# Minibinder variants against an EthD domain-containing protein

Target, an EthD domain-containing protein from Alphaproteobacteria: MIKVTILYPNTPGSKFDFDYYLSVHMPLSIARLGAAMTSITVERVVDPGAPWPSPQYTAICSFICESRAAYEAAFFPHMAELQADIPNYTDTEQVVLVSEIAIDHCTPATPADWTIAHA

Starting binder: QLSPERRRRRIRATLRWFRRYGRRLRAEGASEEARRLLRRQLREFREYYRRDPEVRREAEALLREFN

The predicted pose of the binder on its target:
């Protein structure tokens, strides 16, 4: 299993329309690729403030696919449509990471623990 | 809303992505089916921006490169 992570840079003057991304681009992407993606997370990066530096990314999308080949087979027939929508929400050039999942374990919750689930 | 200049700059980033992918397919000796899919996607992308002569010209150059 692999994880695809898409990172949108946060550089001076760059634009990212998060509302368009969530309401238009992501529904389109899910409609085209959804069968190949087993899990989808979209994150708005927050600025943690001093002493940490300003974050290098403003938005993150990640999802899991069975393999790189399965991802490419699902994406490539739709690459023109999906890529043509990008200027409607950002002027940044996204960074795409493909990772092999080494550990995929959901720790049983203790009363104060995190939650990965999404509503 | 992006300015026309910023939109075109972003569109060119996608064209660079298409070029890198096409060159990967050529270097790997990819199947005719994979190369045909790339050309079909390039033609579709050109259609999305048919009213922009610069984008159309760049997309057509890529179609010639990956003929």
């Amino acid at each position: 299993m692999i994880k695809v992570t898409i990172l949108y840079p946060n550089t001076p003057g760059s634009k990212f329309d998060f509302d368009y991304y969530l309401s238009v681009h992501m529904p389109l992407s899910i409609a085209r690729l959804g069968a190949a993606m087993t899990s989808i997370t979209v994150e708005r990066v927050v600025d943690p403030g001093a002493p940490w530096p300003s974050p290098q990314y403003t938005a993150i999308c990640s999802f899991i696919c069975e393999s790189r080949a399965a991802y490419e087979a699902a994406f490539f027939p739709h690459m023109a449509e999906l890529q043509a929508d990008i200027p409607n929400y950002t002027d940044t050039e996204q960074v795409v990471l493909v990772s092999e999942i080494a550990i995929d374990h959901c720790t049983p919750a203790t009363p104060a623990d995190w939650t990965i689930a999404h509503a | 809303q992006l300015s026309p200049e910023r939109r075109r700059r972003r569109i060119r980033a996608t064209l660079r992505w298409f070029r890198r992918y096409g060159r990967r397919l050529r270097a790997e000796g990819a199947s005719e089916e994979a190369r045909r899919l790339l050309r079909r996607q390039l033609r579709e992308f050109r259609e999305y921006y048919r009213r922009d002569p610069e984008v159309r010209r760049e997309a057509e150059a890529l179609l010639r490169e990956f003929n």

All structures and binding effects here are computed predictions, not measurements.

## 1. Glutamine 41 to arginine, phenylalanine 45 to asparagine

On binder helix 2, Gln41 hydrogen-bonds to the target backbone at Pro77, Met79 and Ala80, while Phe45 lies against target Ala80, Gln83 and Ala84. Changing both greatly weakens predicted binding. No reliable bound arrangement emerges. Lost hydrogen bonds and lost aromatic packing are both plausible causes.

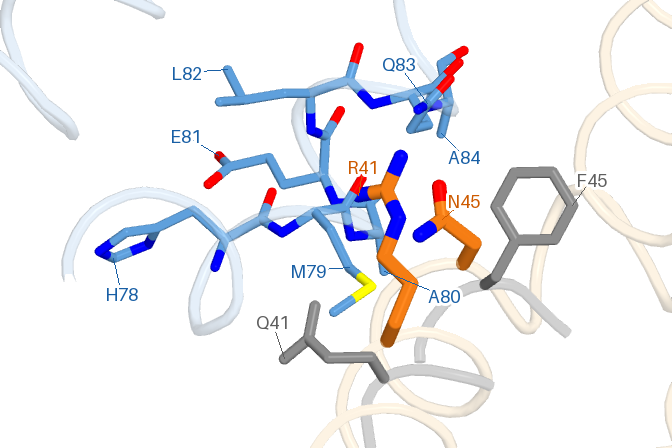
Glutamine 41 to arginine and phenylalanine 45 to asparagine, overlaid on the earlier pose near target Met79, Ala80 and Ala84, with old side chains gray, new ones orange and target residues blue. Dashes in these pictures mark polar contacts in a single prediction; only those that persist from model to model count as bonds in the text.

## 2. Arginine 6 to glutamine, phenylalanine 18 to glutamate

On binder helix 1, Arg6 forms a salt bridge with target Asp91 and hydrogen-bonds to the Gly13 backbone. Binder Phe18 touches target Met79. Judged against the current lead, this variant's predicted hold is far looser.

Gln6 makes only a hydrogen bond to Asp91, and Glu18 still meets Met79. Losing a charge pair and placing a carboxylate against a nonpolar side chain may both hurt.

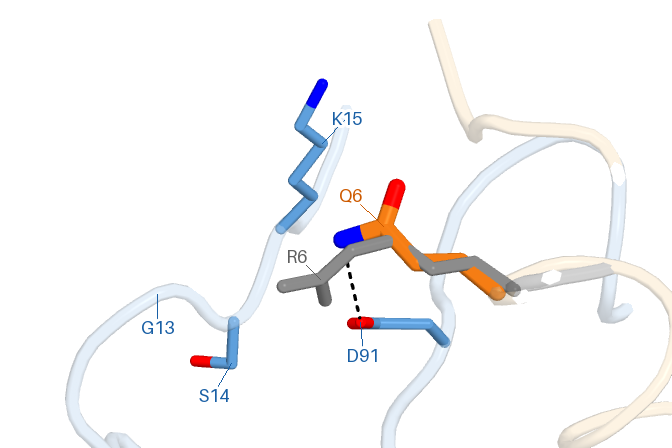
Arginine 6 to glutamine, beside target Gly13 and Asp91.

## 3. Alanine 13 to arginine, tyrosine 21 to glutamine

On binder helix 1, Ala13 touches target Glu93, and Tyr21 rests on target Phe76 and Met79. Engineered into the current lead, these changes sharply loosen modelled binding. The binder cannot be placed with confidence, so crowding at position 13 and loss of the ring at 21 remain guesses.

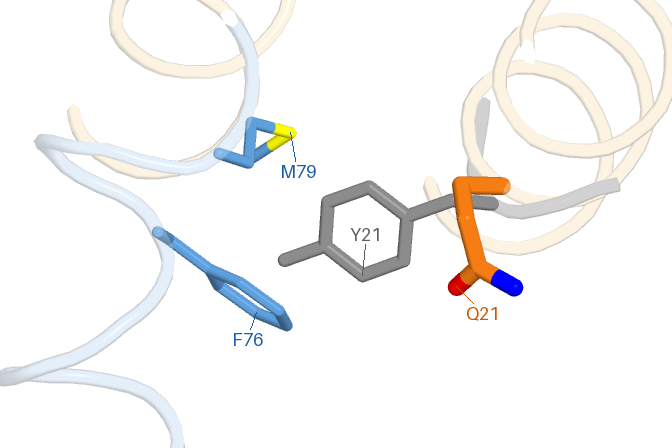
Tyrosine 21 to glutamine, overlaid on the earlier pose near target Phe76 and Met79.

## 4. Glutamate 44 to isoleucine

Glu44, on binder helix 2, sits against target Ala80. The change improves predicted binding, and this variant becomes the current lead.

Ile44 keeps that contact, and a hydrocarbon probably suits alanine's methyl group better than a carboxylate does, especially near target Glu81. Binder Trp17 gains contact with target Gln83 and binder Leu38 with target Phe76, while binder Leu37 leaves target Pro77.

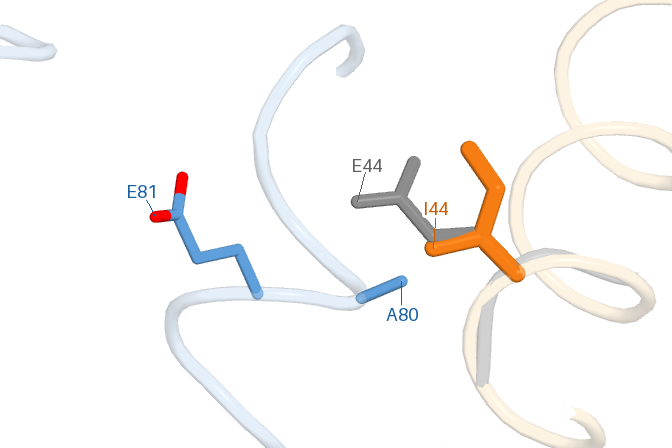
Glutamate 44 to isoleucine, beside target Ala80 and Glu81.

## 5. Arginine 10 to tyrosine

Arg10, on binder helix 1, lies along target Ile86, Pro87 and Asp91 and hydrogen-bonds to Gln94 and the Thr92 backbone. Compared with the current lead, the variant's computed hold is much looser. No dependable complex is found. A rigid ring probably cannot reproduce arginine's flexible reach and hydrogen-bonding tip.

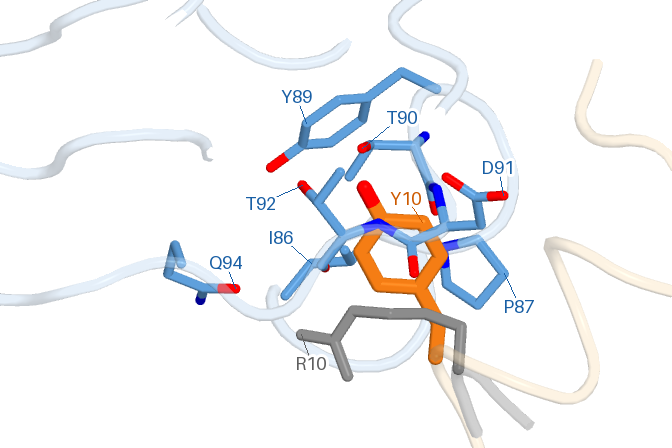
Arginine 10 to tyrosine, overlaid on the earlier pose near target Pro87, Thr92 and Gln94.

## 6. Leucine 2 to lysine

Leu2, in the binder's opening loop, nestles among target Lys15, Pro87, Thr90 and Asp91. Built into the current lead, lysine greatly loosens predicted binding. The binder's placement becomes uncertain, possibly because a positive charge now sits near target Lys15.

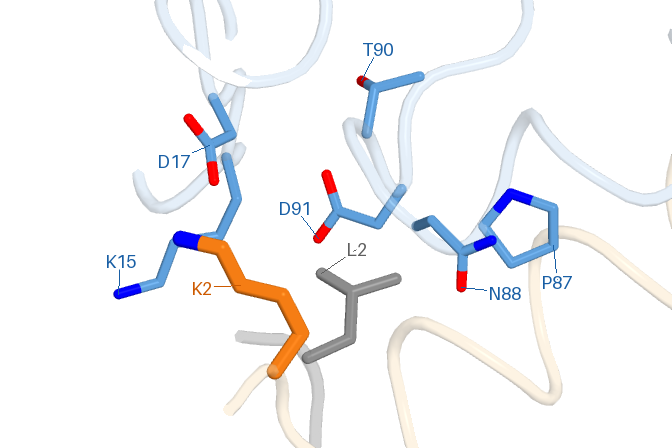
Leucine 2 to lysine, overlaid on the earlier pose near target Lys15, Pro87 and Asp91.

## 7. Tryptophan 17 to leucine, tyrosine 49 to phenylalanine

Trp17, on binder helix 1, touches target Phe75, Met79 and Gln83. Tyr49, on helix 2, touches target Ala84 and hydrogen-bonds to its backbone. Together the changes improve predicted binding, and both join Ile44 in the current lead.

Leu17 touches only Met79, and Phe49 stays on Ala84 without the hydrogen bond. Binder Leu37 regains target Pro77, but binder Arg7 and Arg20 lose polar links to target Asn88 and Glu93. These contacts do not explain the gain, and neither change can be credited alone.

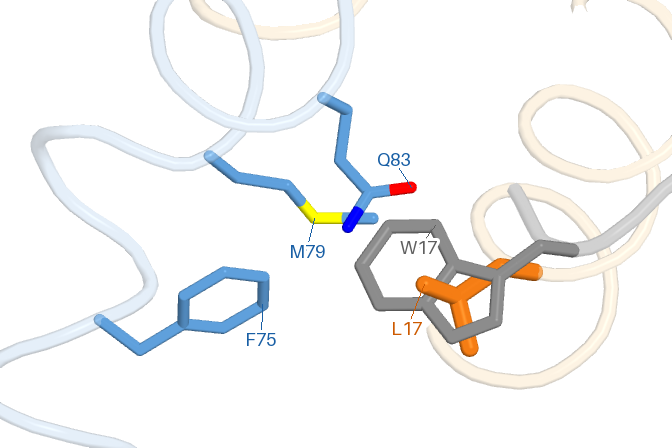
Tryptophan 17 to leucine, beside target Phe75, Met79 and Gln83.

## 8. Arginine 7 to histidine, leucine 37 to tyrosine

Arg7, on binder helix 1, touches target Pro87, and Leu37, on helix 2, touches target Phe76 and Pro77. Against the current lead, this variant's modelled hold is far looser. His7 retains Pro87, but Tyr37 makes no lasting target contact. Lost packing at 37 may be responsible, though histidine could contribute.

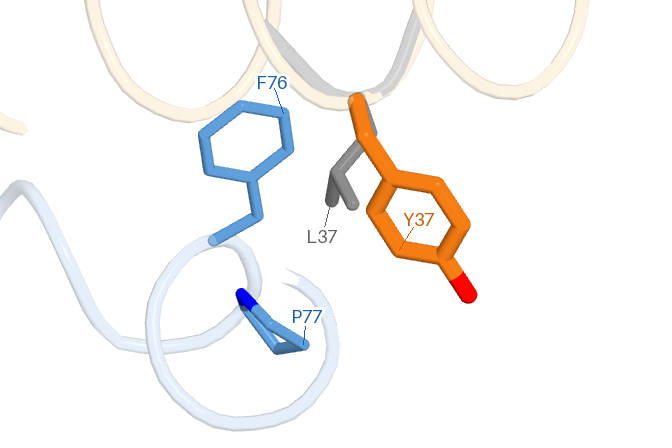
Leucine 37 to tyrosine, near target Phe76 and Pro77.

## 9. Arginine 10 to serine

Binder Arg10 still reaches across target Ile86, Pro87 and Asp91 to Thr92 and Gln94. Introduced into the current lead, serine loosens predicted binding. Ser10 touches only Pro87 and appears too short to make arginine's hydrogen bonds.

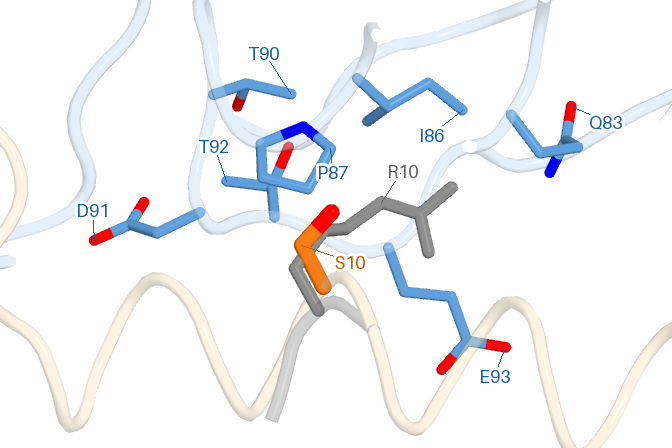
Arginine 10 to serine, near target Ile86, Pro87 and Thr92.

## 10. Arginine 10 to glutamate

This change reverses the charge of binder Arg10, which lies against target Asp91. It strongly weakens predicted binding. Glu10 touches target Ile86 and Pro87 but makes no hydrogen bonds to the target. Repulsion from target Asp91 and Glu93 may explain why it fares worse than serine.

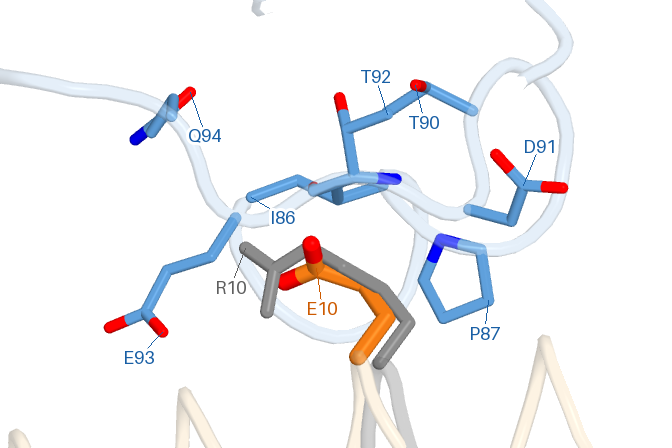
Arginine 10 to glutamate, near target Pro87, Asp91 and Glu93.

## 11. Phenylalanine 45 to histidine

Phe45, on binder helix 2, covers target Ala80, Gln83 and Ala84. Judged against the current lead, the variant's expected hold is looser. His45 only grazes Ala80, suggesting that a smaller, more polar ring covers this alanine-rich surface poorly.

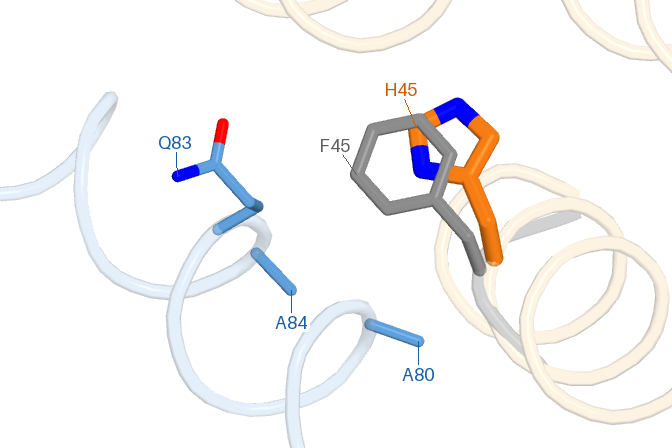
Phenylalanine 45 to histidine, near target Ala80, Gln83 and Ala84.

## 12. Arginine 10 to methionine

Binder Arg10 combines packing around target Pro87 with hydrogen bonds to target Thr92 and Gln94. Engineered into the current lead, methionine loosens computed binding. Met10 lies against Pro87, Asp91 and Thr92 without those bonds, so length alone seems unable to replace arginine's charged tip.

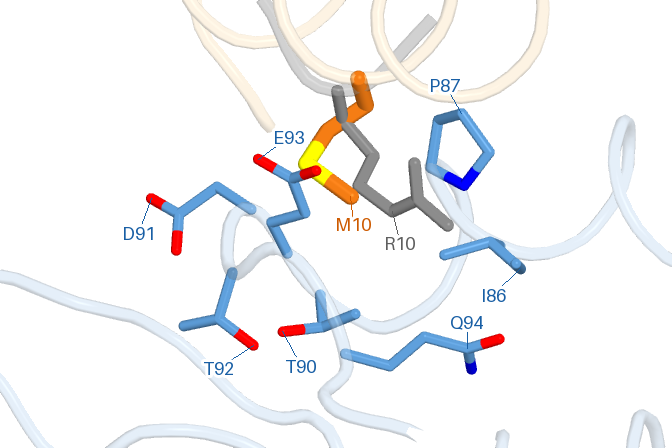
Arginine 10 to methionine, beside target Pro87, Asp91 and Thr92.

## 13. Leucine 2 to histidine, arginine 24 to tyrosine

Binder Leu2 touches target Lys15, Pro87, Thr90 and Asp91. Arg24, on binder helix 1, pairs with target Glu72 but sits near the like charge of Arg68. The changes have essentially no effect on predicted binding and are not kept.

His2 retains only Lys15, Tyr24 brushes Arg68, and binder Tyr21 gains a hydrogen bond to Glu72. That bond and reduced repulsion may offset the losses.

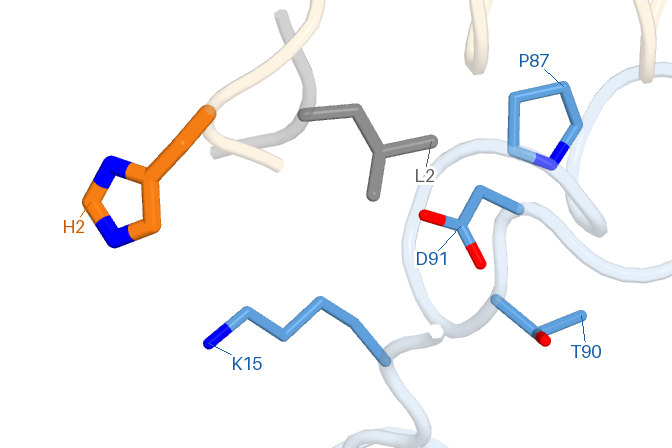
Leucine 2 to histidine, near target Lys15, Pro87, Thr90 and Asp91.

## 14. Phenylalanine 45 to glutamine

An amide replaces the binder ring that rests on target Ala80, Gln83 and Ala84. Relative to the current lead, the variant's predicted hold is far looser. No trustworthy bound structure results. As with histidine, the likely cost is lost nonpolar coverage.

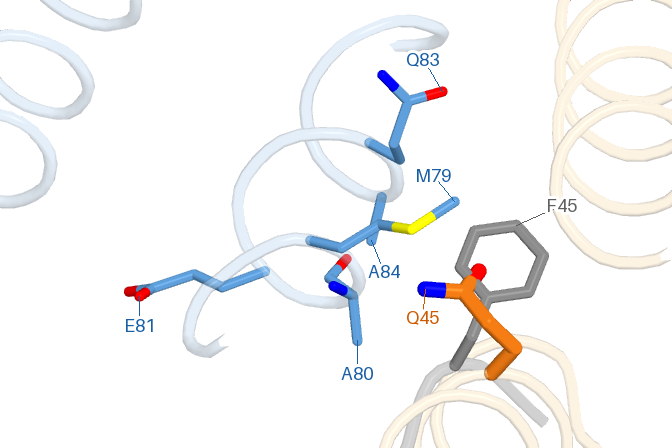
Phenylalanine 45 to glutamine, overlaid on the earlier pose near target Ala80, Gln83 and Ala84.

## 15. Arginine 6 to methionine, tyrosine 21 to phenylalanine

On binder helix 1, Arg6 engages target Gly13 and Asp91, and Tyr21 touches target Phe76 and Met79. Placed in the current lead, the changes roughly preserve modelled binding and are not carried forward.

Phe21 keeps both contacts, so the hydroxyl looks dispensable. Met6 lies against target Lys15 and Asp91, while binder Arg9 takes over the salt bridge, perhaps compensating.

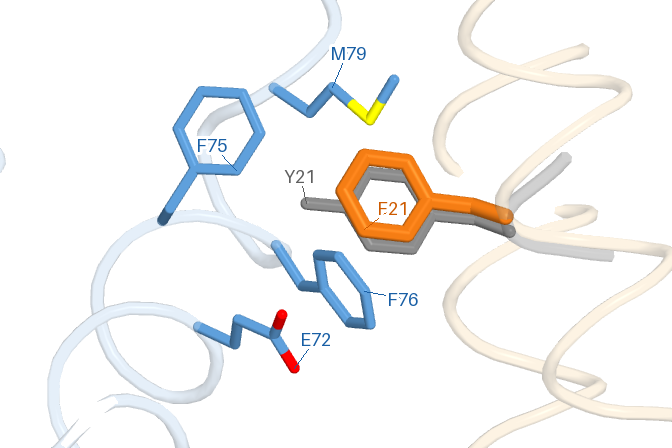
Tyrosine 21 to phenylalanine, beside target Phe76 and Met79.

## 16. Arginine 16 to serine, glutamine 41 to asparagine

Arg16, on binder helix 1, forms a salt bridge with target Glu93. Gln41, on helix 2, bonds to the target backbone at Pro77, Met79 and Ala80. The pair of changes weakens predicted binding.

Ser16 has no stable target contact, and Asn41 bonds to the backbone of target Phe76 in place of Pro77, keeping the other bonds. The missing salt bridge, the shorter amide or both could be responsible.

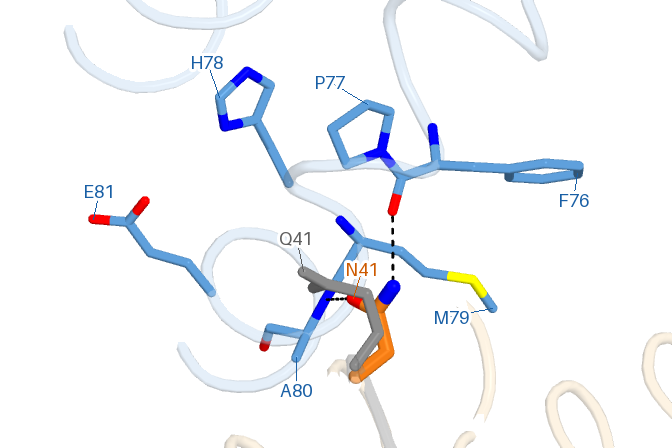
Glutamine 41 to asparagine, beside target Phe76, Pro77, Met79 and Ala80.

## 17. Leucine 2 to isoleucine, arginine 24 to phenylalanine

Binder Leu2 sits among target Lys15, Pro87, Thr90 and Asp91, and binder Arg24 near target Arg68 and Glu72. Judged against the current lead, the variant's predicted hold is neither firmer nor looser, so the lead stands.

Ile2 keeps all but Pro87, and Phe24 makes no persistent target contact. Removing an attraction and a repulsion together may roughly cancel.

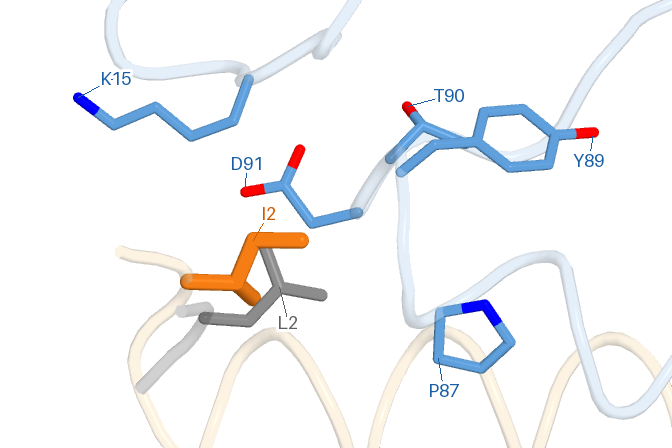
Leucine 2 to isoleucine, beside target Lys15, Thr90 and Asp91.

## 18. Arginine 6 to valine, arginine 16 to valine

On binder helix 1, Arg6 and Arg16 form salt bridges with target Asp91 and Glu93, respectively. Engineered into the current lead, the valines greatly loosen predicted binding.

Val6 still touches Asp91, while Val16 has no consistent partner. Losing both bridges without replacement probably matters, and valine's low helix propensity may add to the cost.

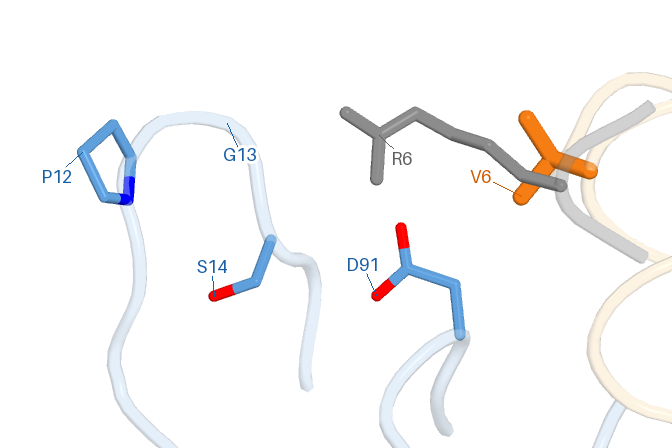
Arginine 6 to valine, near target Gly13 and Asp91.

## The resulting design

The best design overall is variant 7: QLSPERRRRRIRATLRLFRRYGRRLRAEGASEEARRLLRRQLRIFREYFRRDPEVRREAEALLREFN

It carries glutamate 44 to isoleucine, tryptophan 17 to leucine and tyrosine 49 to phenylalanine. Its predicted binding is far better than the starting binder's, and its interface is modelled with confidence.

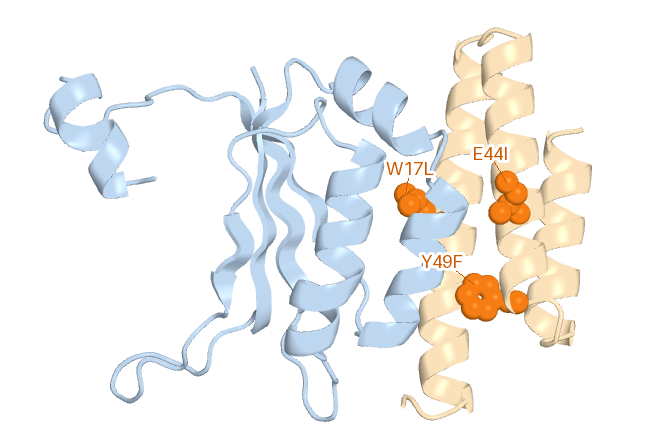
The whole final complex, target pale blue and binder pale orange, with side chains that differ from the start as orange spheres.

## What this target wants from a binder

Along the target's acidic loop, from Asp91 to Gln94, the predictions favor arginines on binder helix 1. Arg10 has the clearest support, since tyrosine, serine, glutamate and methionine all fall short. The salt bridges from binder positions 6 and 16 also look valuable, although they are changed only in paired variants and Arg9 may substitute for Arg6.

Across target Phe76 to Ala84, the predictions favor nonpolar binder side chains: phenylalanine at 45, isoleucine at 44, and leucine at 17 together with phenylalanine at 49. Paired variants tentatively support keeping an aromatic ring at 21, Phe18, Leu37 and the backbone-bonding Gln41.

Binder position 2 accepts leucine, or isoleucine or histidine alongside an aromatic replacement at 24. The predictions argue against lysine at 2, negative charge or an aromatic ring at 10, polar side chains at 45, and removing the salt bridges at 6 and 16 together.